# Designing a nanobody against an AlpA family transcriptional regulator

Target, an AlpA family transcriptional regulator: MGYDGRVKRYLSITEAAERAGLSRNTVKAYVKVPGRFPKPDAKIGRVQGWLPQTIDSWMKQRSK

Starting nanobody, numbered sequentially along the chain: QVQLQESGGGLVQAGGSLRLSCAVSGSISSIDFLGWYRQAPGKQREFVASIDRGGNTYYRDSVKGRFTISRDNAKNTVYLQMNSLKPEDTAVYYCNAADLARPRSDEPKDYWGQGTQVTVSS

This is the structural model for those sequences.
């Protein structure tokens, strides 16, 4: 095997909440209201995913 | 801790305009979003528009291009300019202030006004 082409990894809503230090219920509520949480970076059907850097950037912005 | 007082509701013909105001007082330094929700009889309260600390605005899809949210920081007042009103816009409109949870500190708070009736006749 030469290059091992990597699958892009997205955080689930549960993983995004864990990364942000927020409860899953808080993040679920925020996702429903425009602007309260970052837009997902990917969707597979109805399943939403976020890149880790999207969550990290959002956390940095809110910490200031 | 945060008090919200709406005004500007009323009866208007379809195609008309109204401007809602919400005076915000109390411990407002922690507020991340100011906005408007609405509730028609027998329906769930729904998001209409909001404005964040940076001045970014957010809208429900069905009101984009017709409604404009703005803020006057000197008066601590948020406005909702509603143009091209339709009968389906008829509802009680509620002002909202949101103190969102901070990363690693999960204590969100929402504050609500008493509501102002908007009625759009055909």
């Amino acid at each position: 095997m030469g290059y091992d082409g990597r699958v892009k990894r997205y955080l689930s809503i549960t993983e995004a909440a864990e990364r942000a230090g927020l409860s899953r219920n808080t993040v679920k509520a925020y996702v429903k209201v425009p602007g309260r949480f970052p837009k997902p970076d990917a969707k597979i059907g109805r399943v939403q995913g976020w890149l880790p850097q999207t969550i990290d950037s959002w956390m940095k912005q809110r910490s200031k | 801790q945060v008090q919200l007082q709406e005004s500007g509701g009323g009866l208007v013909q379809a195609g008309g305009s109204l401007r809602l105001s919400c005076a915000v007082s109390g411990s407002i330094s922690s507020i991340d979003f100011l906005g408007w929700y609405r509730q028609a009889p027998g329906k769930q309260r729904e998001f209409v528009a909001s404005i964040d600390r940076g001045g970014n605005t957010y809208y429900r899809d069905s009101v984009k291009g017709r409604f404009t949210i703005s803020r006057d920081n000197a008066k601590n007042t948020v406005y909702l300019q509603m143009n091209s009103l339709k009968p389906e816009d008829t509802a009680v409109y509620y002002c909202n202030a949101a103190d969102l949870a901070r990363p690693r500190s999960d204590e969100p708070k929402d504050y609500w006004g008493q509501g102002t009736q908007v009625t759009v006749s055909s």

All structures and binding outcomes here are computed by a model, not measured.

1. The Asp106Ile swap leaves predicted binding about the same. Neither the aspartate nor the isoleucine at this position in the binder's CDR3 loop keeps a stable contact with the target, which probably explains why trading a charge for a hydrocarbon matters so little. The starting nanobody remains the working design.

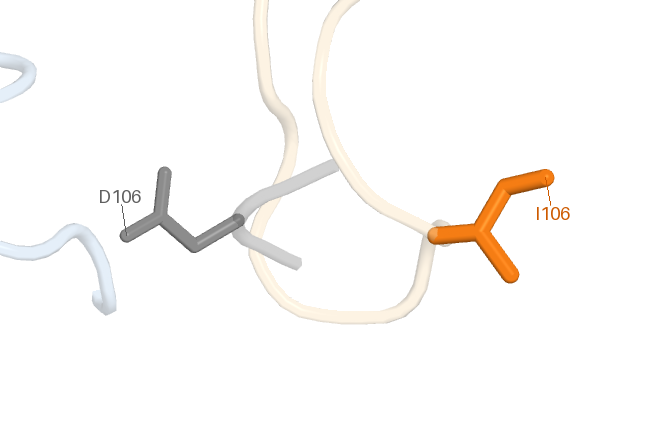
Asp106Ile, with no target residue near enough to draw; close-ups show old side chains in gray, new ones in orange and target residues in blue. In every panel, a dashed line is a polar contact in that particular model; the text counts only contacts that most of the models share.

2. Ala98Thr with Ser105Thr is predicted to bind worse, and both are dropped. In CDR3, Ala98 only grazes target Arg36, while Ser105 has no regular partner. The model cannot place this mutant reliably, so its contacts are unknown. A branched threonine may crowd the space beside Arg36, but either swap could be responsible.

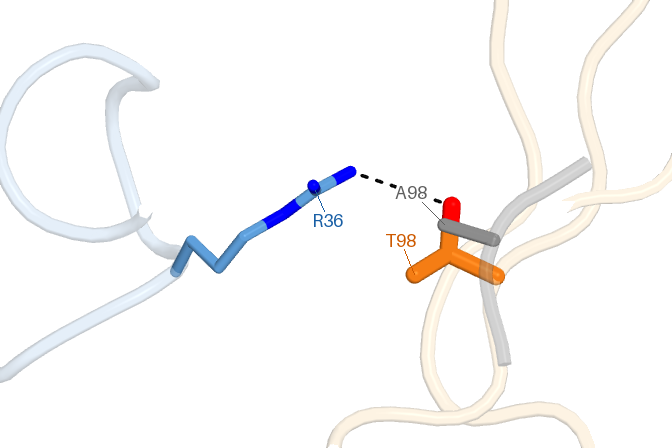
Ala98Thr beside target Arg36.

3. Tyr58Arg and Arg102Ile together underperform in silico and are not kept. Tyr58, in CDR2, lies against target Pro34 and Gly35, while Arg102, in CDR3, sits near the like charge of target Arg62. No dependable pose emerges. Removing that repulsion should help, so the cost may lie in replacing a ring with a charge on an uncharged surface, though isoleucine could also fit poorly.

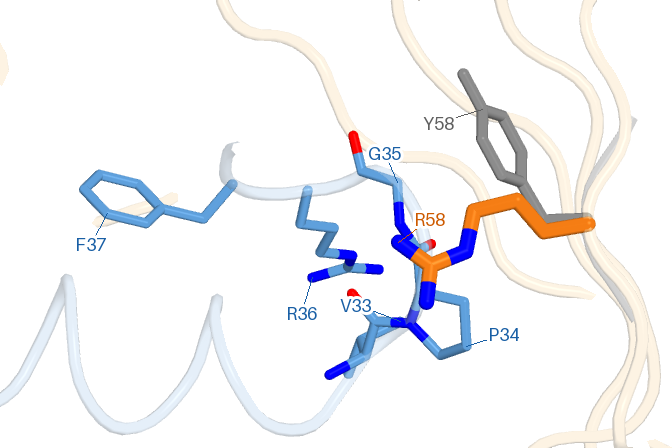
Tyr58Arg, overlaid on the earlier pose, with target Val33 through Phe37.

4. With Asp106Lys, predicted affinity is essentially unchanged, as is the working design. The lysine forms no lasting contact either. Acidic, hydrophobic and basic side chains now fare alike at 106, suggesting that it contributes little to the interface.

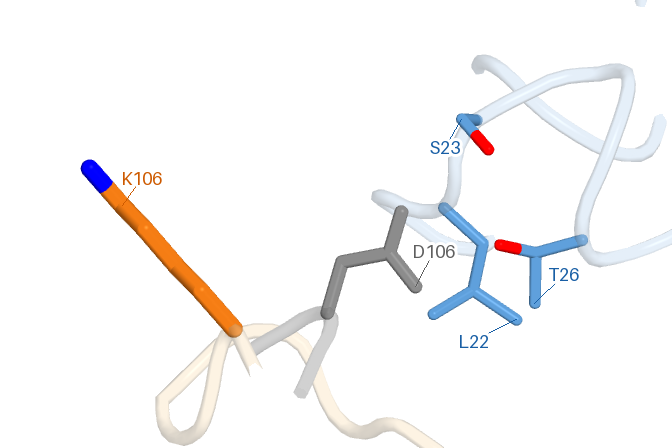
Asp106Lys with target Leu22, Ser23 and Thr26.

5. Combining Ala98Arg with Arg104Glu is predicted to diminish binding, so neither stays. The first swap puts a long, positive side chain where alanine brushes target Arg36, inviting crowding and repulsion. The second reverses the charge of a CDR3 residue whose backbone hydrogen-bonds to that of target Gly21. Glutamate could in principle keep that bond, but the mutant's pose is too uncertain to tell.

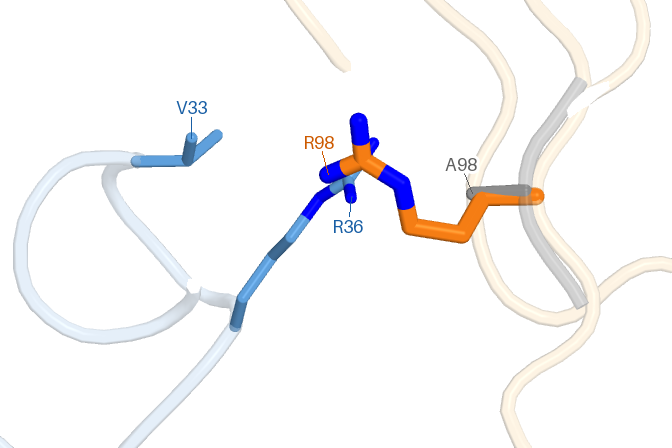
Ala98Arg, overlaid on the earlier pose, with target Val33 and Arg36.

6. The Leu100Phe, Pro103Ala mutant is inferior by the score and is set aside. In CDR3, Leu100 rests against target Tyr30 and Arg36 and makes a backbone hydrogen bond to Arg62. Pro103 skims target Ala20, Leu22, Met59 and Arg62. With no trustworthy pose, one can only suggest that a rigid ring fits poorly at 100 or that alanine changes the loop's shape.

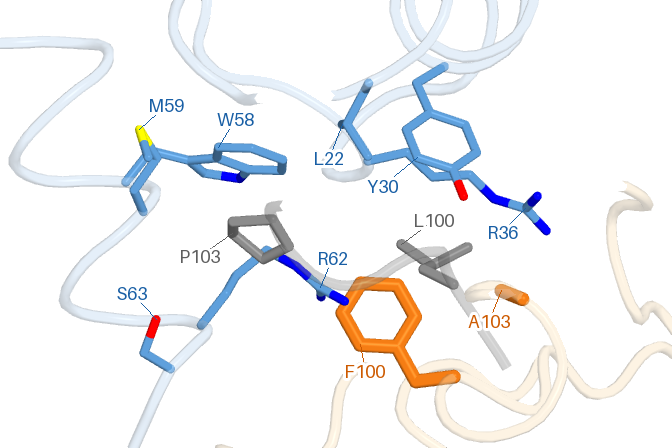
Leu100Phe and Pro103Ala, overlaid on the earlier pose, with target residues including Leu22, Tyr30, Arg36 and Arg62.

7. Pro103Thr is predicted to bind better and enters the working design. Threonine makes only light contact, with target Gly21 and Leu22, but its neighbors adjust: binder Arg102 gains a hydrogen bond to the backbone of target Arg62, while Leu100 loses its backbone bond to that residue. Replacing proline's constraining ring may let the loop settle more favorably.

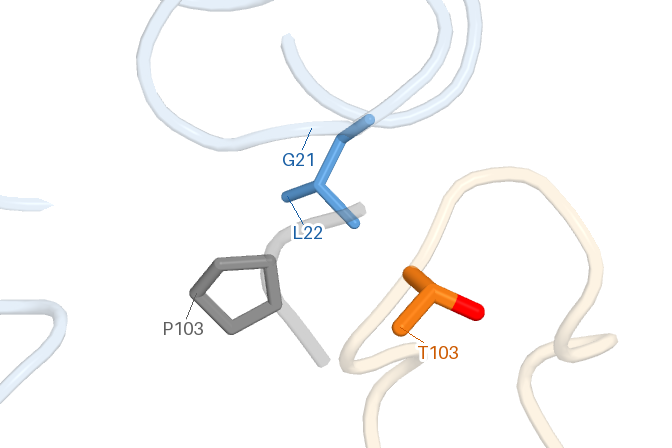
Pro103Thr, with the old binder overlaid on the new pose, beside target Gly21 and Leu22.

8. Tyr58Trp performs about equally in silico and is not adopted. Tryptophan covers target Pro34 and Gly35 just as tyrosine does, and elsewhere binder Pro108 settles against target Tyr30. Either flat ring seems to suit this proline and glycine surface, with no evident reward for extra size.

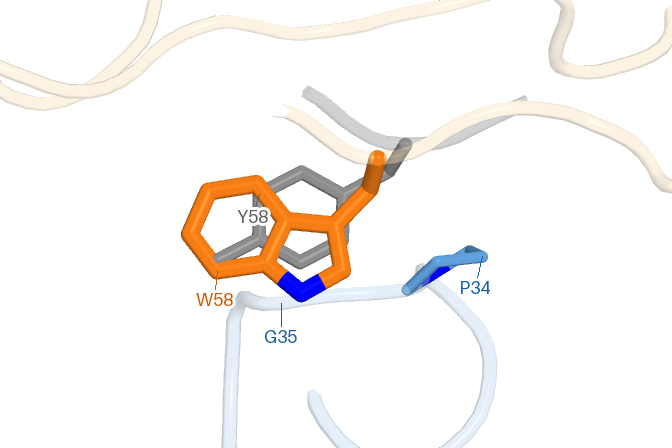
Tyr58Trp with target Pro34 and Gly35.

9. For Phe33Leu plus Tyr58Met, predicted affinity is far lower, and the pair is discarded. Phe33, in CDR1, lies against target Gly35 and Arg36, next to the patch that Tyr58 covers. Both replacements are hydrophobic, yet the model finds no convincing pose. This target loop may need flat aromatic faces, although the two swaps cannot be judged separately.

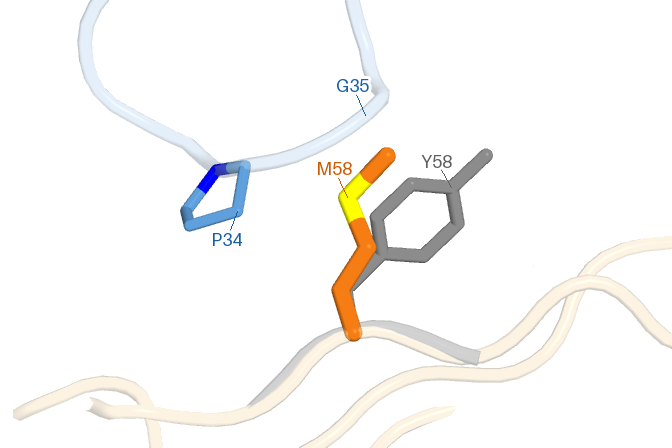
Tyr58Met, overlaid on the earlier pose, with target Pro34 and Gly35.

10. Ser50Tyr with Ala101Gly is predicted to bind much worse, leaving the working design as it is. Ser50, in CDR2, just reaches target Pro34, and the backbone of Ala101, in CDR3, hydrogen-bonds to target Tyr30 and Arg62. The mutant's placement is unresolved. Tyrosine may be too bulky at 50, or glycine may loosen the backbone that presents those bonds.

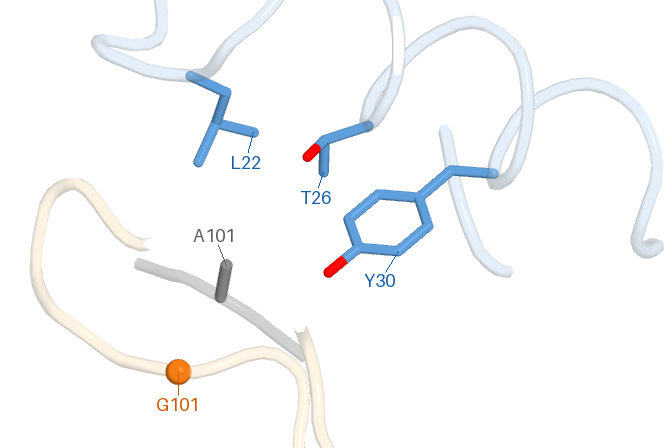
Ala101Gly, overlaid on the earlier pose, with target Leu22, Thr26 and Tyr30.

11. Phe33Asn and Asp110Tyr together underperform badly in silico and are rejected. Target Arg36 normally has the Phe33 ring against it and a salt bridge to Asp110 in CDR3. This mutant removes both the ring and the negative charge, and yields no credible pose. Either loss could plausibly undermine the hold on that arginine.

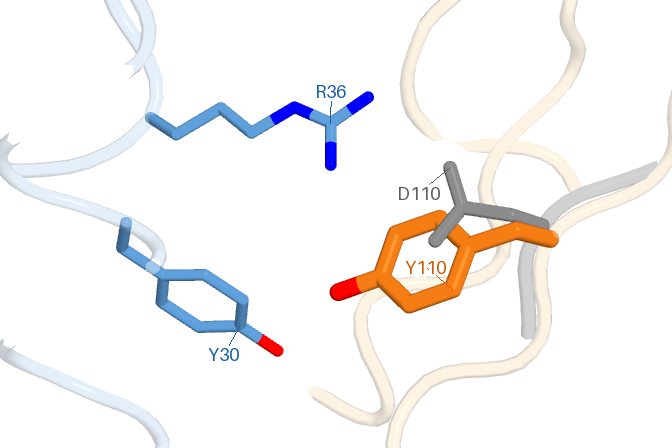
Asp110Tyr, overlaid on the earlier pose, with target Tyr30 and Arg36.

12. Pro108Val with Asp110Glu is far inferior by the score, and neither is retained. Pro108, in CDR3, has only slight contact with target Tyr30. Glutamate preserves the charge that pairs with target Arg36 but is one carbon longer, and the model cannot settle on a pose. The salt bridge may need aspartate's exact reach, or valine may disturb the loop.

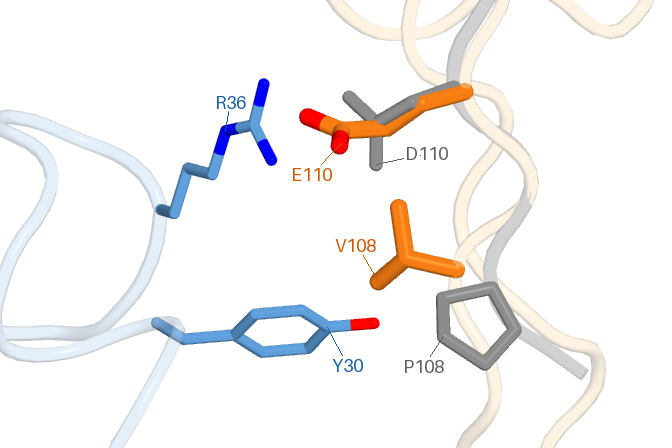
Pro108Val and Asp110Glu, overlaid on the earlier pose, with target Tyr30 and Arg36.

13. Asp110Gln alone is predicted to diminish binding sharply, so aspartate stays. Glutamine is longer and neutral, unable to form the salt bridge to target Arg36, and no reliable pose remains. This single swap shows that position 110 matters in the model. All three replacements there fit the idea that a short acid is needed.

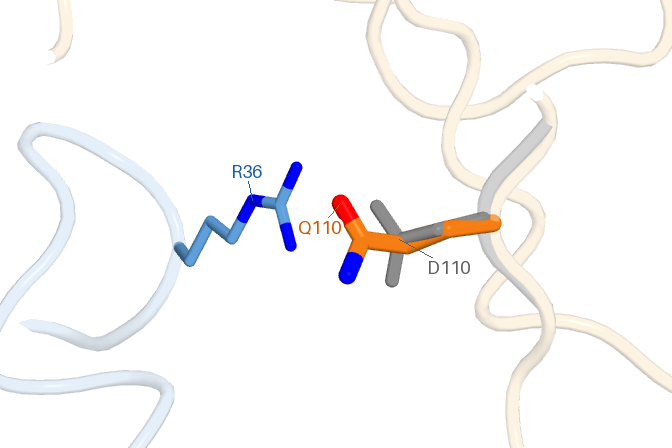
Asp110Gln, overlaid on the earlier pose, with target Arg36.

14. Leu100Met with Arg102Tyr is predicted to boost binding, and both join the working design. Methionine keeps leucine's contacts with target Tyr30 and Arg36. Tyrosine gives up arginine's hydrogen bond to the backbone of target Arg62, but lies along Arg62 and Lys64 and bonds to the Ser63 backbone. Binder Pro108 also closes onto Tyr30. A neutral ring plausibly suits the target's basic tail better than another positive charge, though methionine may share the credit.

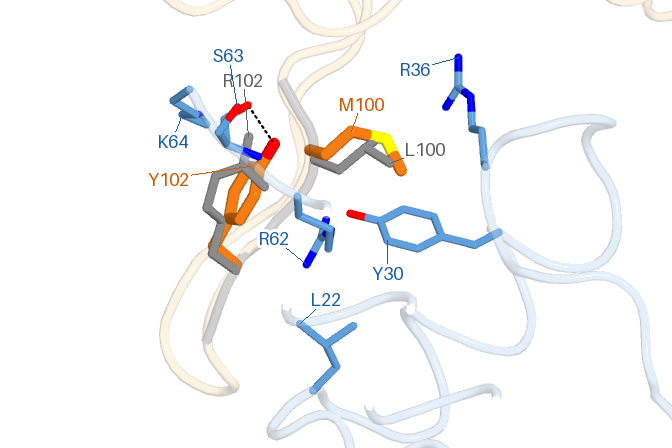
Arg102Tyr and Leu100Met with target Leu22, Tyr30, Arg36, Arg62, Ser63 and Lys64.

15. With Tyr102Ser and Arg104Tyr, predicted affinity is much lower, so both are dropped. Serine merely grazes target Gly21, Leu22 and Arg62, losing tyrosine's broad contact with the tail. In the working design, Arg104 hydrogen-bonds to the backbones of target Gly21 and Leu22 and leans on Leu22 and Ser23; tyrosine there holds no persistent contact. Two neighboring anchors weaken at once, which probably explains the size of the fall.

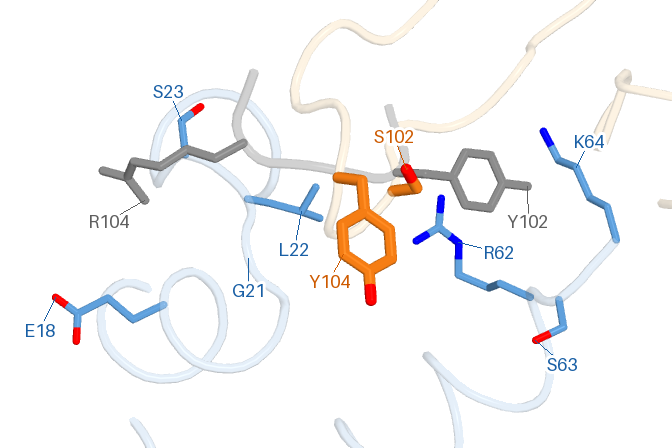
Tyr102Ser and Arg104Tyr with target Glu18, Gly21 through Ser23, and Arg62 through Lys64.

16. The Asp99Gly, Tyr102Ile mutant is predicted to bind far worse and is not kept. Asp99, in CDR3, forms a salt bridge with target Lys64 in the working design. Glycine removes that charge and adds flexibility, while isoleucine lacks the ring and hydroxyl with which Tyr102 meets target Arg62 through Lys64. The resulting pose is uncertain, and either swap could be the cause.

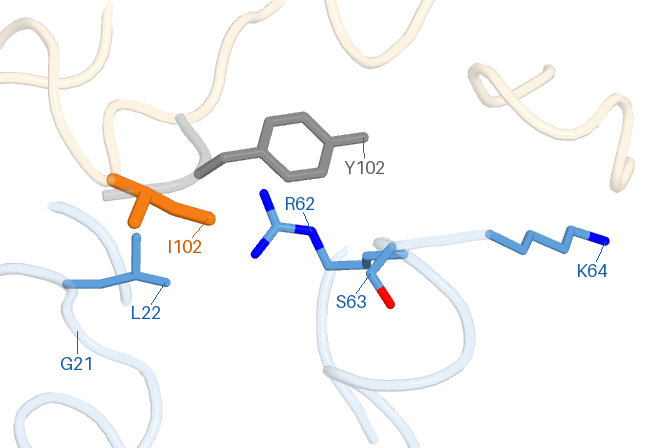
Tyr102Ile with target Gly21, Leu22, Arg62, Ser63 and Lys64.

17. Phe33Thr underperforms by a wide margin in silico, so phenylalanine stays. The model loses any clear placement of the binder, and this time the loss traces to position 33 alone. A small, branched side chain probably cannot cover target Gly35 and Arg36 as the ring does.

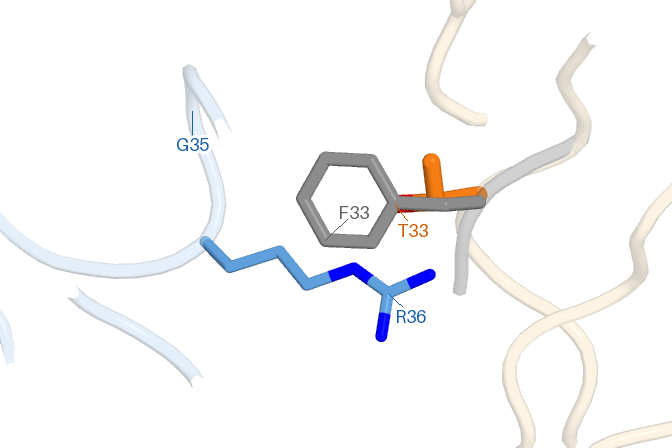
Phe33Thr, overlaid on the earlier pose, with target Gly35 and Arg36.

18. Phe33Ser with Arg104Ser is far inferior by the score and is discarded. Short serines replace both the ring against target Gly35 and Arg36 and the long side chain along target Leu22 and Ser23, leaving no well-defined pose. Given the threonine result, the swap at 33 might suffice, so this says little about 104.

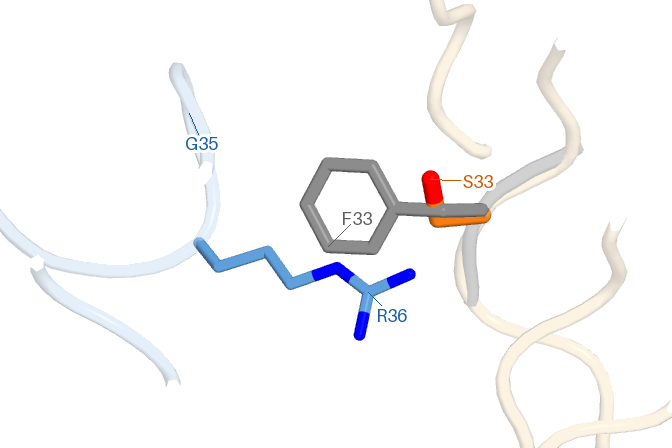
Phe33Ser, overlaid on the earlier pose, with target Gly35 and Arg36.

19. Asp99Gln with Pro108Gly is predicted to bind better and becomes the working design. Neither new residue keeps a regular target contact: the salt bridge to Lys64 and the proline's contact with Tyr30 disappear, and binder Tyr102 also leaves Lys64. The contacts do not explain the gain. That salt bridge does appear dispensable, which points to the glycine at 99 or the loss of Tyr102 as the problem in mutant 16.

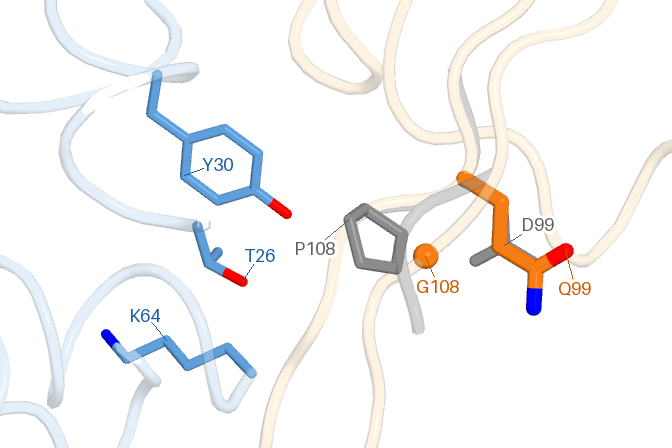
Pro108Gly and Asp99Gln with target Thr26, Tyr30 and Lys64.

The best design overall carries Asp99Gln, Leu100Met, Arg102Tyr, Pro103Thr and Pro108Gly, all in CDR3. It is predicted to bind far better than the starting nanobody, with moderate confidence in the modelled interface.

Final sequence: QVQLQESGGGLVQAGGSLRLSCAVSGSISSIDFLGWYRQAPGKQREFVASIDRGGNTYYRDSVKGRFTISRDNAKNTVYLQMNSLKPEDTAVYYCNAAQMAYTRSDEGKDYWGQGTQVTVSS

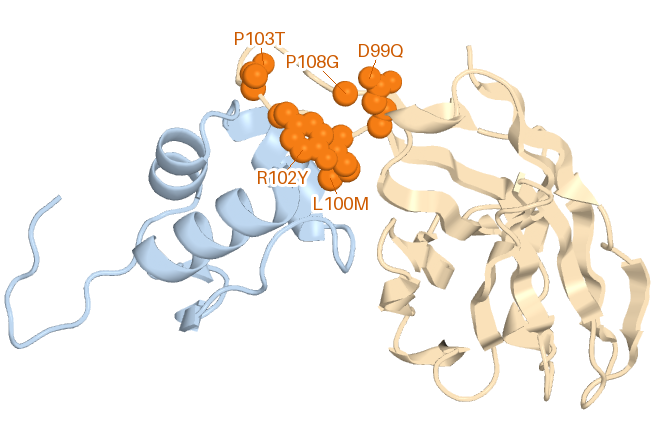
The final complex, with the target in pale blue, the binder in pale orange and side chains that differ from the start as orange spheres.

The predictions favor a binder that surrounds target Arg36, with an aromatic ring at binder position 33, a short acid at 110, a hydrogen bond from Asn96 and a flexible hydrophobic side chain such as methionine at 100, which also meets target Tyr30. Phe33 and Asp110 have the clearest support, from single swaps. Beside this, the target's Val33, Pro34 and Gly35 are covered by aromatics: framework Phe47, which is never varied, and tyrosine or tryptophan at 58.

Along the rest of CDR3, the predictions favor Ala101 for its backbone bonds to target Tyr30 and Arg62, tyrosine at 102 against Arg62, threonine over proline at 103, and Arg104 along target Gly21 through Ser23. Glutamine at 99 and glycine at 108 are favored as a pair, while 106 tolerates varied chemistry.

The models argue most firmly against shrinking the ring at 33 or replacing the aspartate at 110. More tentatively, since these swaps come only in pairs, they disfavor extra bulk at 50 or 98, a ring at 100, glycine at 101, non-aromatic residues at 58, and giving up Tyr102 or Arg104.